Target, a DUF4375 domain-containing protein from Ilumatobacter sp.: MAGEATTEGGDPWVLYSQLALADPTSWTSAQRALVAIGGLRTEVNNGGFEQYFFNSAGNLAEHAVAAALANGEPALADLVRCAIAVLGNGYTPEWTTRQDMVVEVDSSAFASLDAEFYDLEAVADLDDLMRRLAAAISSA

Starting minibinder: MGYKLPPEQFALLLDAMIEAAREYKKNGKNDLEEFKKEIREKMFAAGVYDTEDLFEEVRKRWDEIQ

Predicted starting complex, target first:
Amino acid sequence: MAGEATTEGGDPWVLYSQLALADPTSWTSAQRALVAIGGLRTEVNNGGFEQYFFNSAGNLAEHAVAAALANGEPALADLVRCAIAVLGNGYTPEWTTRQDMVVEVDSSAFASLDAEFYDLEAVADLDDLMRRLAAAISSA
Amino acid sequence: MGYKLPPEQFALLLDAMIEAAREYKKNGKNDLEEFKKEIREKMFAAGVYDTEDLFEEVRKRWDEIQ
């Protein structure tokens, strides 16, 4: 008999904000997944994938793909993978190296991917994704 | 290139930063510039870029944080 899933994980954005102020070397895999998705949503909704990859949130792009895929959001995972592919062989989690590459990319290269992200935010329940990620932290 | 935080995220990060400041002071520390340096390093590692407006709000409240 499967146990009833708890909905008590706290507000995932509160947890994200607390983790953003904690020592990243102390993060569990579940904590890193929440931070990766929260950073993705914050940056892309604010300034698109160009901003995401220019800023340090882009260091966690591969973790965001993995978190989305593992948690039933393959469309989000595919979208982030496509965005990484815009950088081609130039994607690296190393922030300053990646910044140099992002400034060389045509600013329109992310336009359709940005639009797809906004559409996905409207139809996929990414708030629920973050609640599920936060719940996984609590059950660890 | 600095991008501004969305308003909802700004409010949540500010609340978390004020709690971190309370803990910092509870440990007997009271140096705002050292606090900001420690927080900035953590926030960069977490992918949060534009923190200067957050730090200004903490500065305004610094002497009253307990």
């Amino acid at each position: 008999m499967a146990g009833e899933a708890t909905t008590e994980g706290g507000d995932p954005w509160v947890l994200y904000s607390q983790l953003a102020l904690a020592d990243p070397t102390s993060w569990t895999s579940a904590q890193r997944a929440l931070v990766a998705i929260g950073g993705l949503r914050t940056e892309v909704n604010n300034g698109g994938f160009e901003q995401y990859f220019f800023n340090s949130a882009g260091n966690l792009a591969e973790h965001a793909v993995a978190a989305a895929l593992a948690n039933g959001e393959p469309a989000l995972a595919d979208l982030v993978r496509c965005a990484i592919a815009v950088l081609g062989n130039g994607y690296t989690p190393e922030w300053t190296t990646r910044q140099d590459m992002v400034v060389e990319v045509d600013s329109s290269a992310f336009a359709s991917l940005d639009a797809e992200f906004y559409d996905l935010e409207a139809v996929a329940d990414l708030d629920d994704l973050m609640r599920r990620l936060a719940a996984a932290i609590s059950s660890a | 290139m600095g991008y501004k935080l969305p308003p909802e995220q700004f409010a949540l990060l500010l609340d978390a930063m004020i709690e971190a400041a309370r803990e910092y002071k509870k440990n007997g520390k009271n140096d705002l510039e050292e606090f900001k340096k420690e927080i900035r390093e953590k926030m960069f590692a977490a992918g949060v870029y534009d923190t200067e407006d957050l730090f200004e709000e903490v500065r305004k409240r610094w002497d009253e944080i307990q």

All structures and binding effects here are computed, not measured.

## Variant 1

Q: Binder L13 rests on target S17, and binder K42 on target L21 and A22. Any binding benefit from L13->A + K42->L?

A: None. The pair is a predicted liability. No reliable binding pose emerges, so contacts cannot show whether the smaller side chain or the lost charge matters.

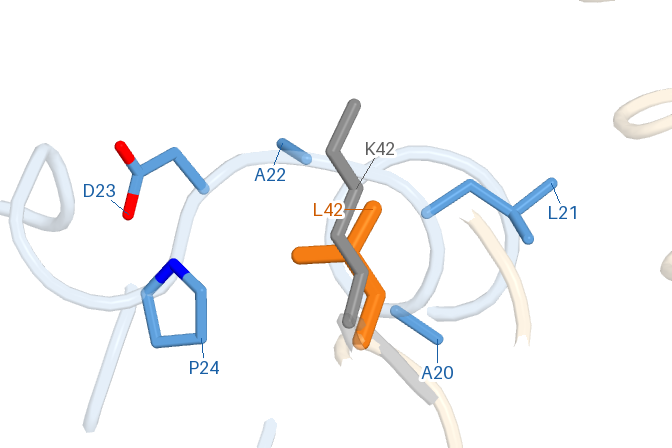
K42->L overlaid on the incumbent's pose, with the old side chain gray, the new one orange and target residues A20 to P24 blue. These views use one predicted model apiece and draw its polar contacts as dashes; the text follows the consensus of the predictions, so the two can differ.

## Variant 2

Q: Binder I39 touches target L21, while binder loop residue G47 grazes target E43, S56 and A57. What's the likely effect of I39->F + G47->H?

A: Likely a loss in binding. The binder's placement is uncertain, though both mutations add rings that may be hard to accommodate.

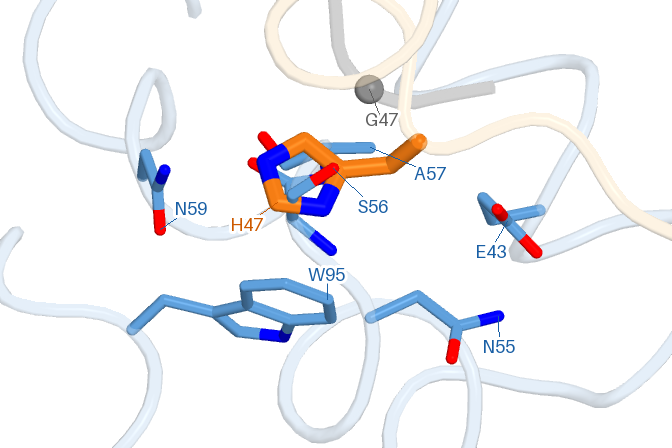
G47->H overlaid on the incumbent's pose, near target E43, S56 and A57.

## Variant 3

Q: In the binder's second helix, I39 meets target L21, and A46 meets target A20 and W27. Tighter or looser binding after I39->M + A46->W?

A: Looser, by prediction. Tryptophan may overfill alanine's space, but there is no dependable pose to check this against.

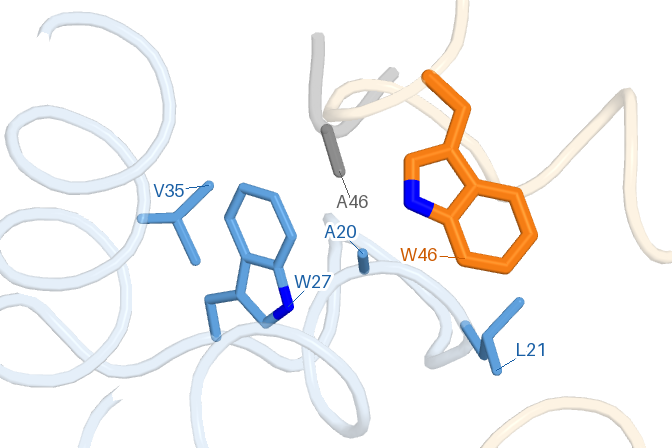
A46->W overlaid on the incumbent's pose, near target A20, W27 and V35.

## Variant 4

Q: E8, in the binder's first helix, has no lasting target contact. Any binding benefit from E8->R?

A: Yes, a large predicted benefit, and this variant becomes the incumbent. R8 forms a salt bridge with target D11, so placing a positive charge near that acid probably explains the gain. Elsewhere, binder Y3 gains target E43 and N46, and binder L12 gains target V14. Binder K42 leaves target L21, and binder M43 loses its backbone hydrogen bond to target A20.

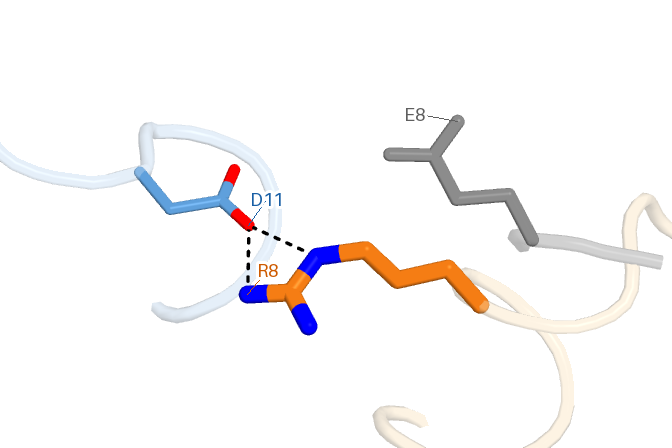
E8->R beside target D11.

## Variant 5

Q: Binder M17 and M43, one on each helix, both lie against target L21. What's the likely effect of M17->A + M43->Y?

A: Likely a large loss in binding, with no trustworthy pose. Flexible methionines may fit around that leucine better than a short alanine and a rigid ring.

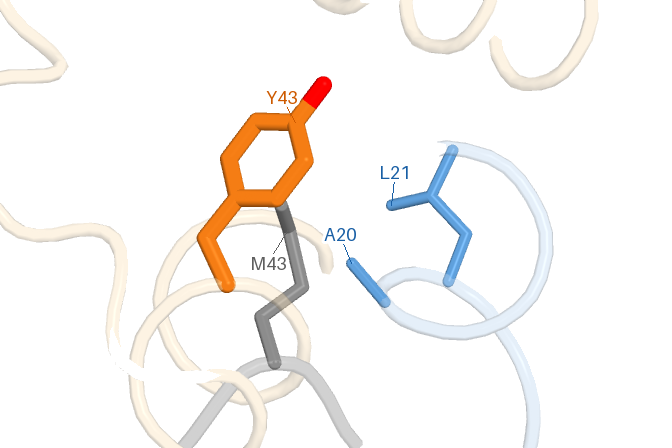
M43->Y beside target A20 and L21.

## Variant 6

Q: Binder K4 hydrogen-bonds through its backbone to target N46, and binder L13 contacts target S17. Tighter or looser binding after K4->R + L13->V?

A: Much looser, as modelled. R4 only brushes target N46, and V13 scarcely reaches target S17 and L21. Valine may be too short here, and it suits helices less well than leucine, but this pair cannot isolate its effect.

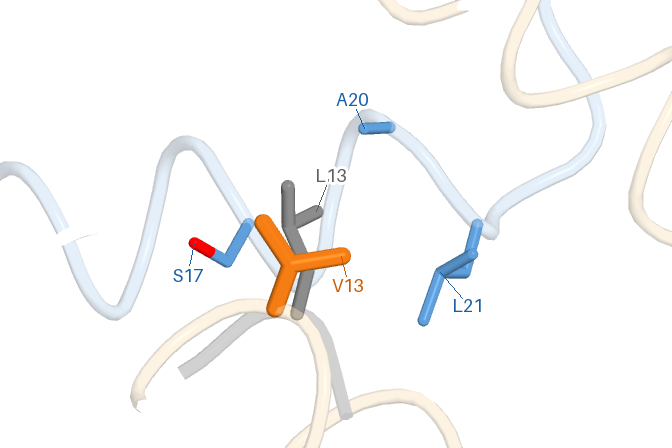
L13->V near target S17, A20 and L21.

## Variant 7

Q: Binder loop residue Y3 lies on target E43, N46 and Q51, and binder L13 on target S17. Any binding benefit from Y3->F + L13->A?

A: None. It is a major predicted liability, with no convincing pose. Shortening L13 again accompanies a loss, although removing the tyrosine hydroxyl could contribute.

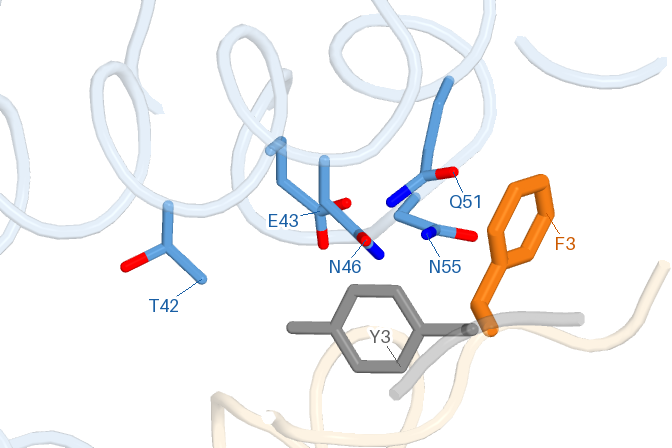
Y3->F near target E43, N46 and Q51.

## Variant 8

Q: Binder Q9 touches target W13 and hydrogen-bonds to target T42, while binder loop residue Y49 touches target N55 and W95. What's the likely effect of Q9->L + Y49->D?

A: Likely a gain in binding, and both mutations join R8 in the incumbent. L9 nestles against target W13 and Y16. D49 hydrogen-bonds to the backbone and side chain of target S56, despite the like charge of nearby target E43. The nonpolar packing, the hydrogen bonds or both could be responsible.

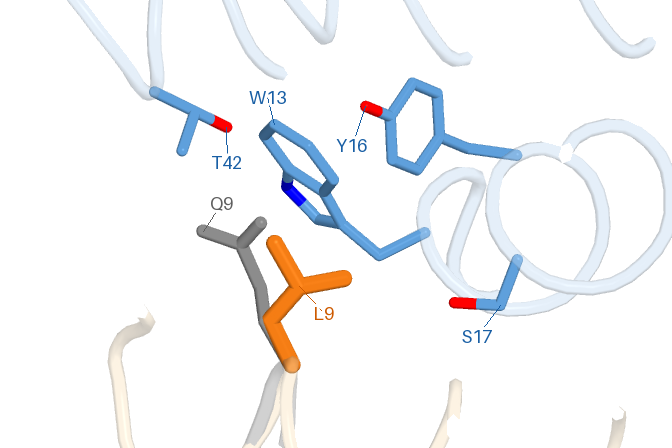
Q9->L near target W13, Y16 and T42.

## Variant 9

Q: Binder A16 sits against target S17 and L21, and binder I39 shares that leucine. Tighter or looser binding after A16->D + I39->L?

A: Looser is the prediction. D16 hydrogen-bonds to target S17 and the backbone of target Q18, while L39 still meets target L21. Stripping water from the aspartate may cost more than those bonds repay, though L39 could also matter.

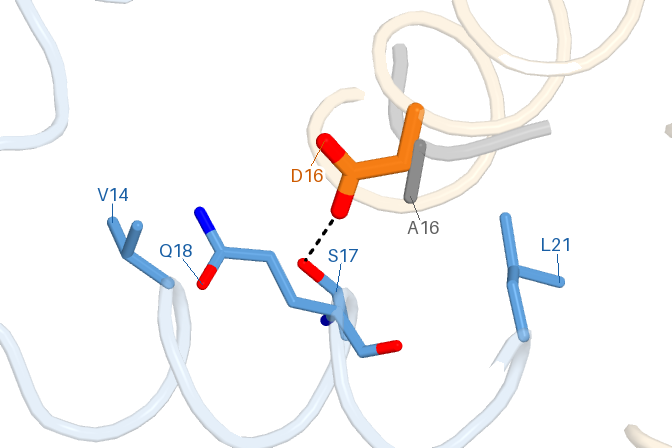
A16->D near target S17, Q18 and L21.

## Variant 10

Q: Binder R8 pairs with target D11, and binder A16 touches target S17 and L21. Any binding benefit from R8->K + A16->S?

A: No predicted benefit, no harm, so the incumbent stays. K8 keeps the salt bridge, suggesting that either positive side chain serves. S16 still touches target L21 and hydrogen-bonds to the backbone of target S17.

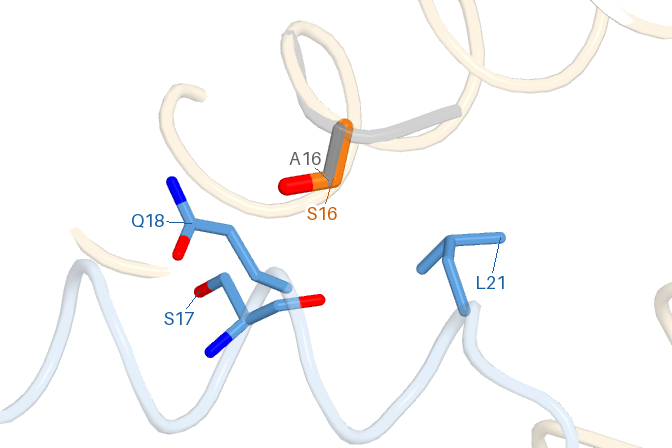
A16->S near target S17, Q18 and L21.

## Variant 11

Q: Binder A46 contacts target A20 and W27. What's the likely effect of A46->F?

A: Likely no real change, and it is not kept. The ring additionally reaches target Y16, L19 and V35. However, binder L9 loses target W13, and binder M17 and M43 lose target L21, so gains and losses may cancel.

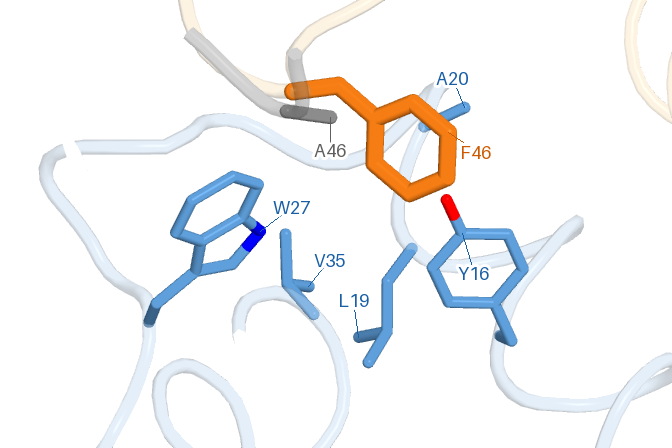
A46->F among target Y16, L19, A20, W27 and V35.

## Variant 12

Q: Binder loop residue P6 has no persistent target contact in the incumbent. Tighter or looser binding after P6->T?

A: Neither, really, as computed, so proline stays. Threonine finds no steady partner either, which probably explains the indifference.

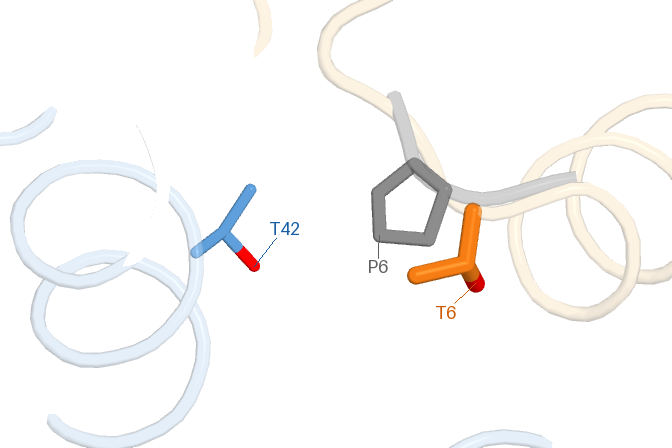
P6->T near target T42.

## Variant 13

Q: Binder D49 hydrogen-bonds to target S56, close to target E43. Any binding benefit from D49->Q?

A: Neither benefit nor harm is predicted, and D49 remains. Glutamine preserves the hydrogen bonds, touches target N55 and removes the charge repulsion. Bonding to the serine seems more important than charge here.

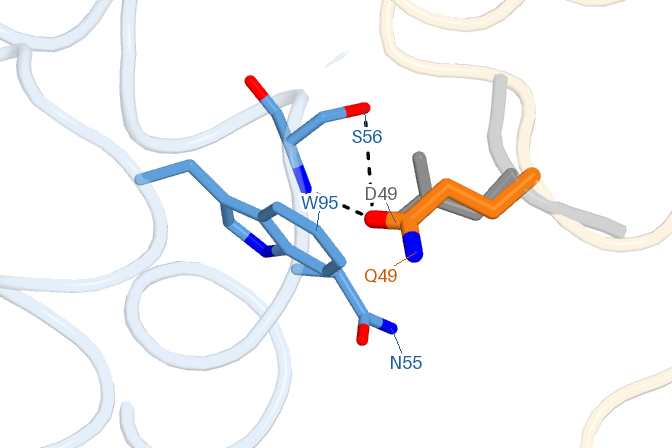
D49->Q near target N55, S56 and W95.

## Variant 14

Q: The backbone of binder K4 bonds to target N46, and binder A16 meets target S17 and L21. What's the likely effect of K4->R + A16->Q?

A: Likely no real change, leaving the incumbent in place. R4 only skims target N46, while Q16 lies along target S17, Q18 and L21. Tolerance of R4 here points toward L13->V as the main problem in variant 6.

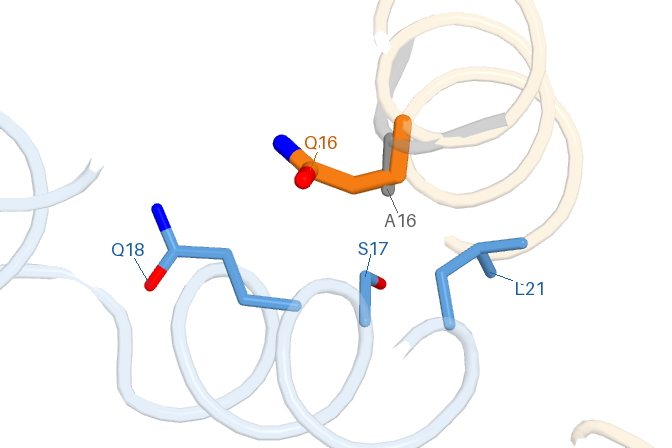
A16->Q near target S17, Q18 and L21.

## Variant 15

Q: Binder L13 leans on target S17. Tighter or looser binding after L13->Y?

A: Far looser, by prediction, with no settled pose. This single mutation shows that position 13 is sensitive, perhaps because the space is too snug for a ring.

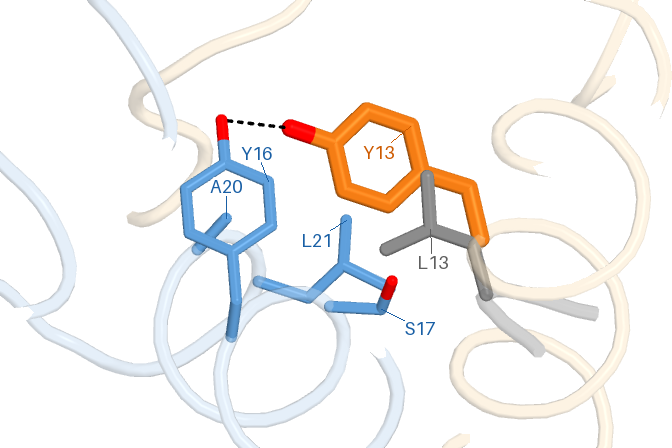
L13->Y near target Y16, S17, A20 and L21.

## Variant 16

Q: Binder L9 touches target W13 and Y16, and binder M43 touches target L21. Any binding benefit from L9->P + M43->W?

A: None. The predicted cost is severe, and the binder cannot be placed reliably. Proline may distort the first helix, and tryptophan may crowd target L21.

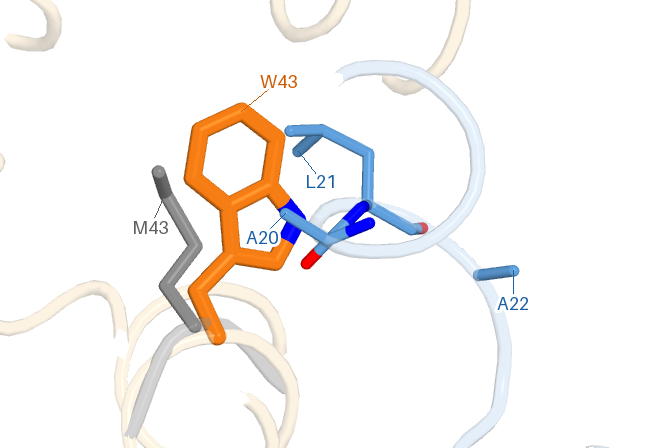
M43->W overlaid on the incumbent's pose, near target A20, L21 and A22.

## Variant 17

Q: Binder L12 covers target W13 and V14, while binder F44 touches target W95 and S56, bonding to the serine through its own backbone. What's the likely effect of L12->V + F44->I?

A: Likely a large loss in binding. V12 loses target W13. I44 keeps the hydrogen bond and target W95 but no longer presses against target S56. Reduced packing at either site could explain it.

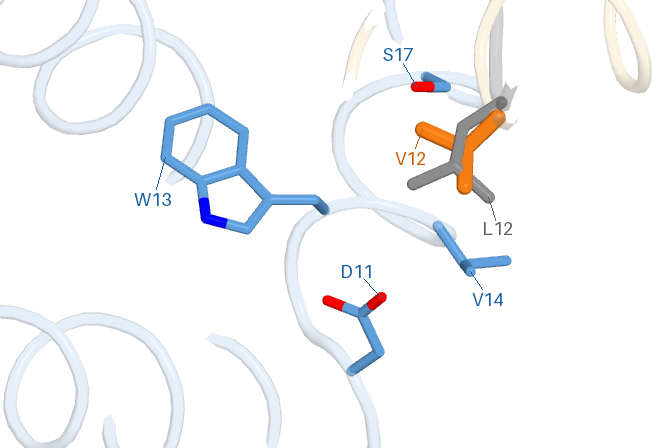
L12->V near target W13 and V14.

## What this target wants

The best design is variant 8, carrying E8->R + Q9->L + Y49->D and predicted to bind far better than the start: MGYKLPPRLFALLLDAMIEAAREYKKNGKNDLEEFKKEIREKMFAAGVDDTEDLFEEVRKRWDEIQ

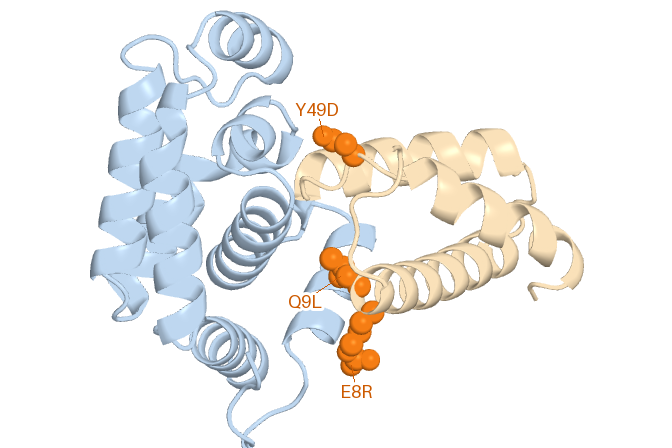
The final complex, with the target pale blue, the binder pale orange and side chains that differ from the start as orange spheres.

The predictions most clearly favor arginine or lysine at binder position 8, opposite target D11. They also favor leucine at 9, against target W13 and Y16, together with aspartate or glutamine at 49 to hydrogen-bond with target S56.

They support keeping the binder's nonpolar contacts: L13 on target S17, L12 on target W13 and V14, F44 on target W95, and M17, I39 and M43 around target L21. Except for L13, that evidence comes only from paired mutations. The binder tolerates threonine at 6, serine or glutamine at 16, and phenylalanine at 46, without predicted gain.

The predictions argue against shrinking binder L13 or replacing it with tyrosine. Less certainly, they disfavor aspartate at 16, proline at 9, large aromatics at 43 and tryptophan at 46.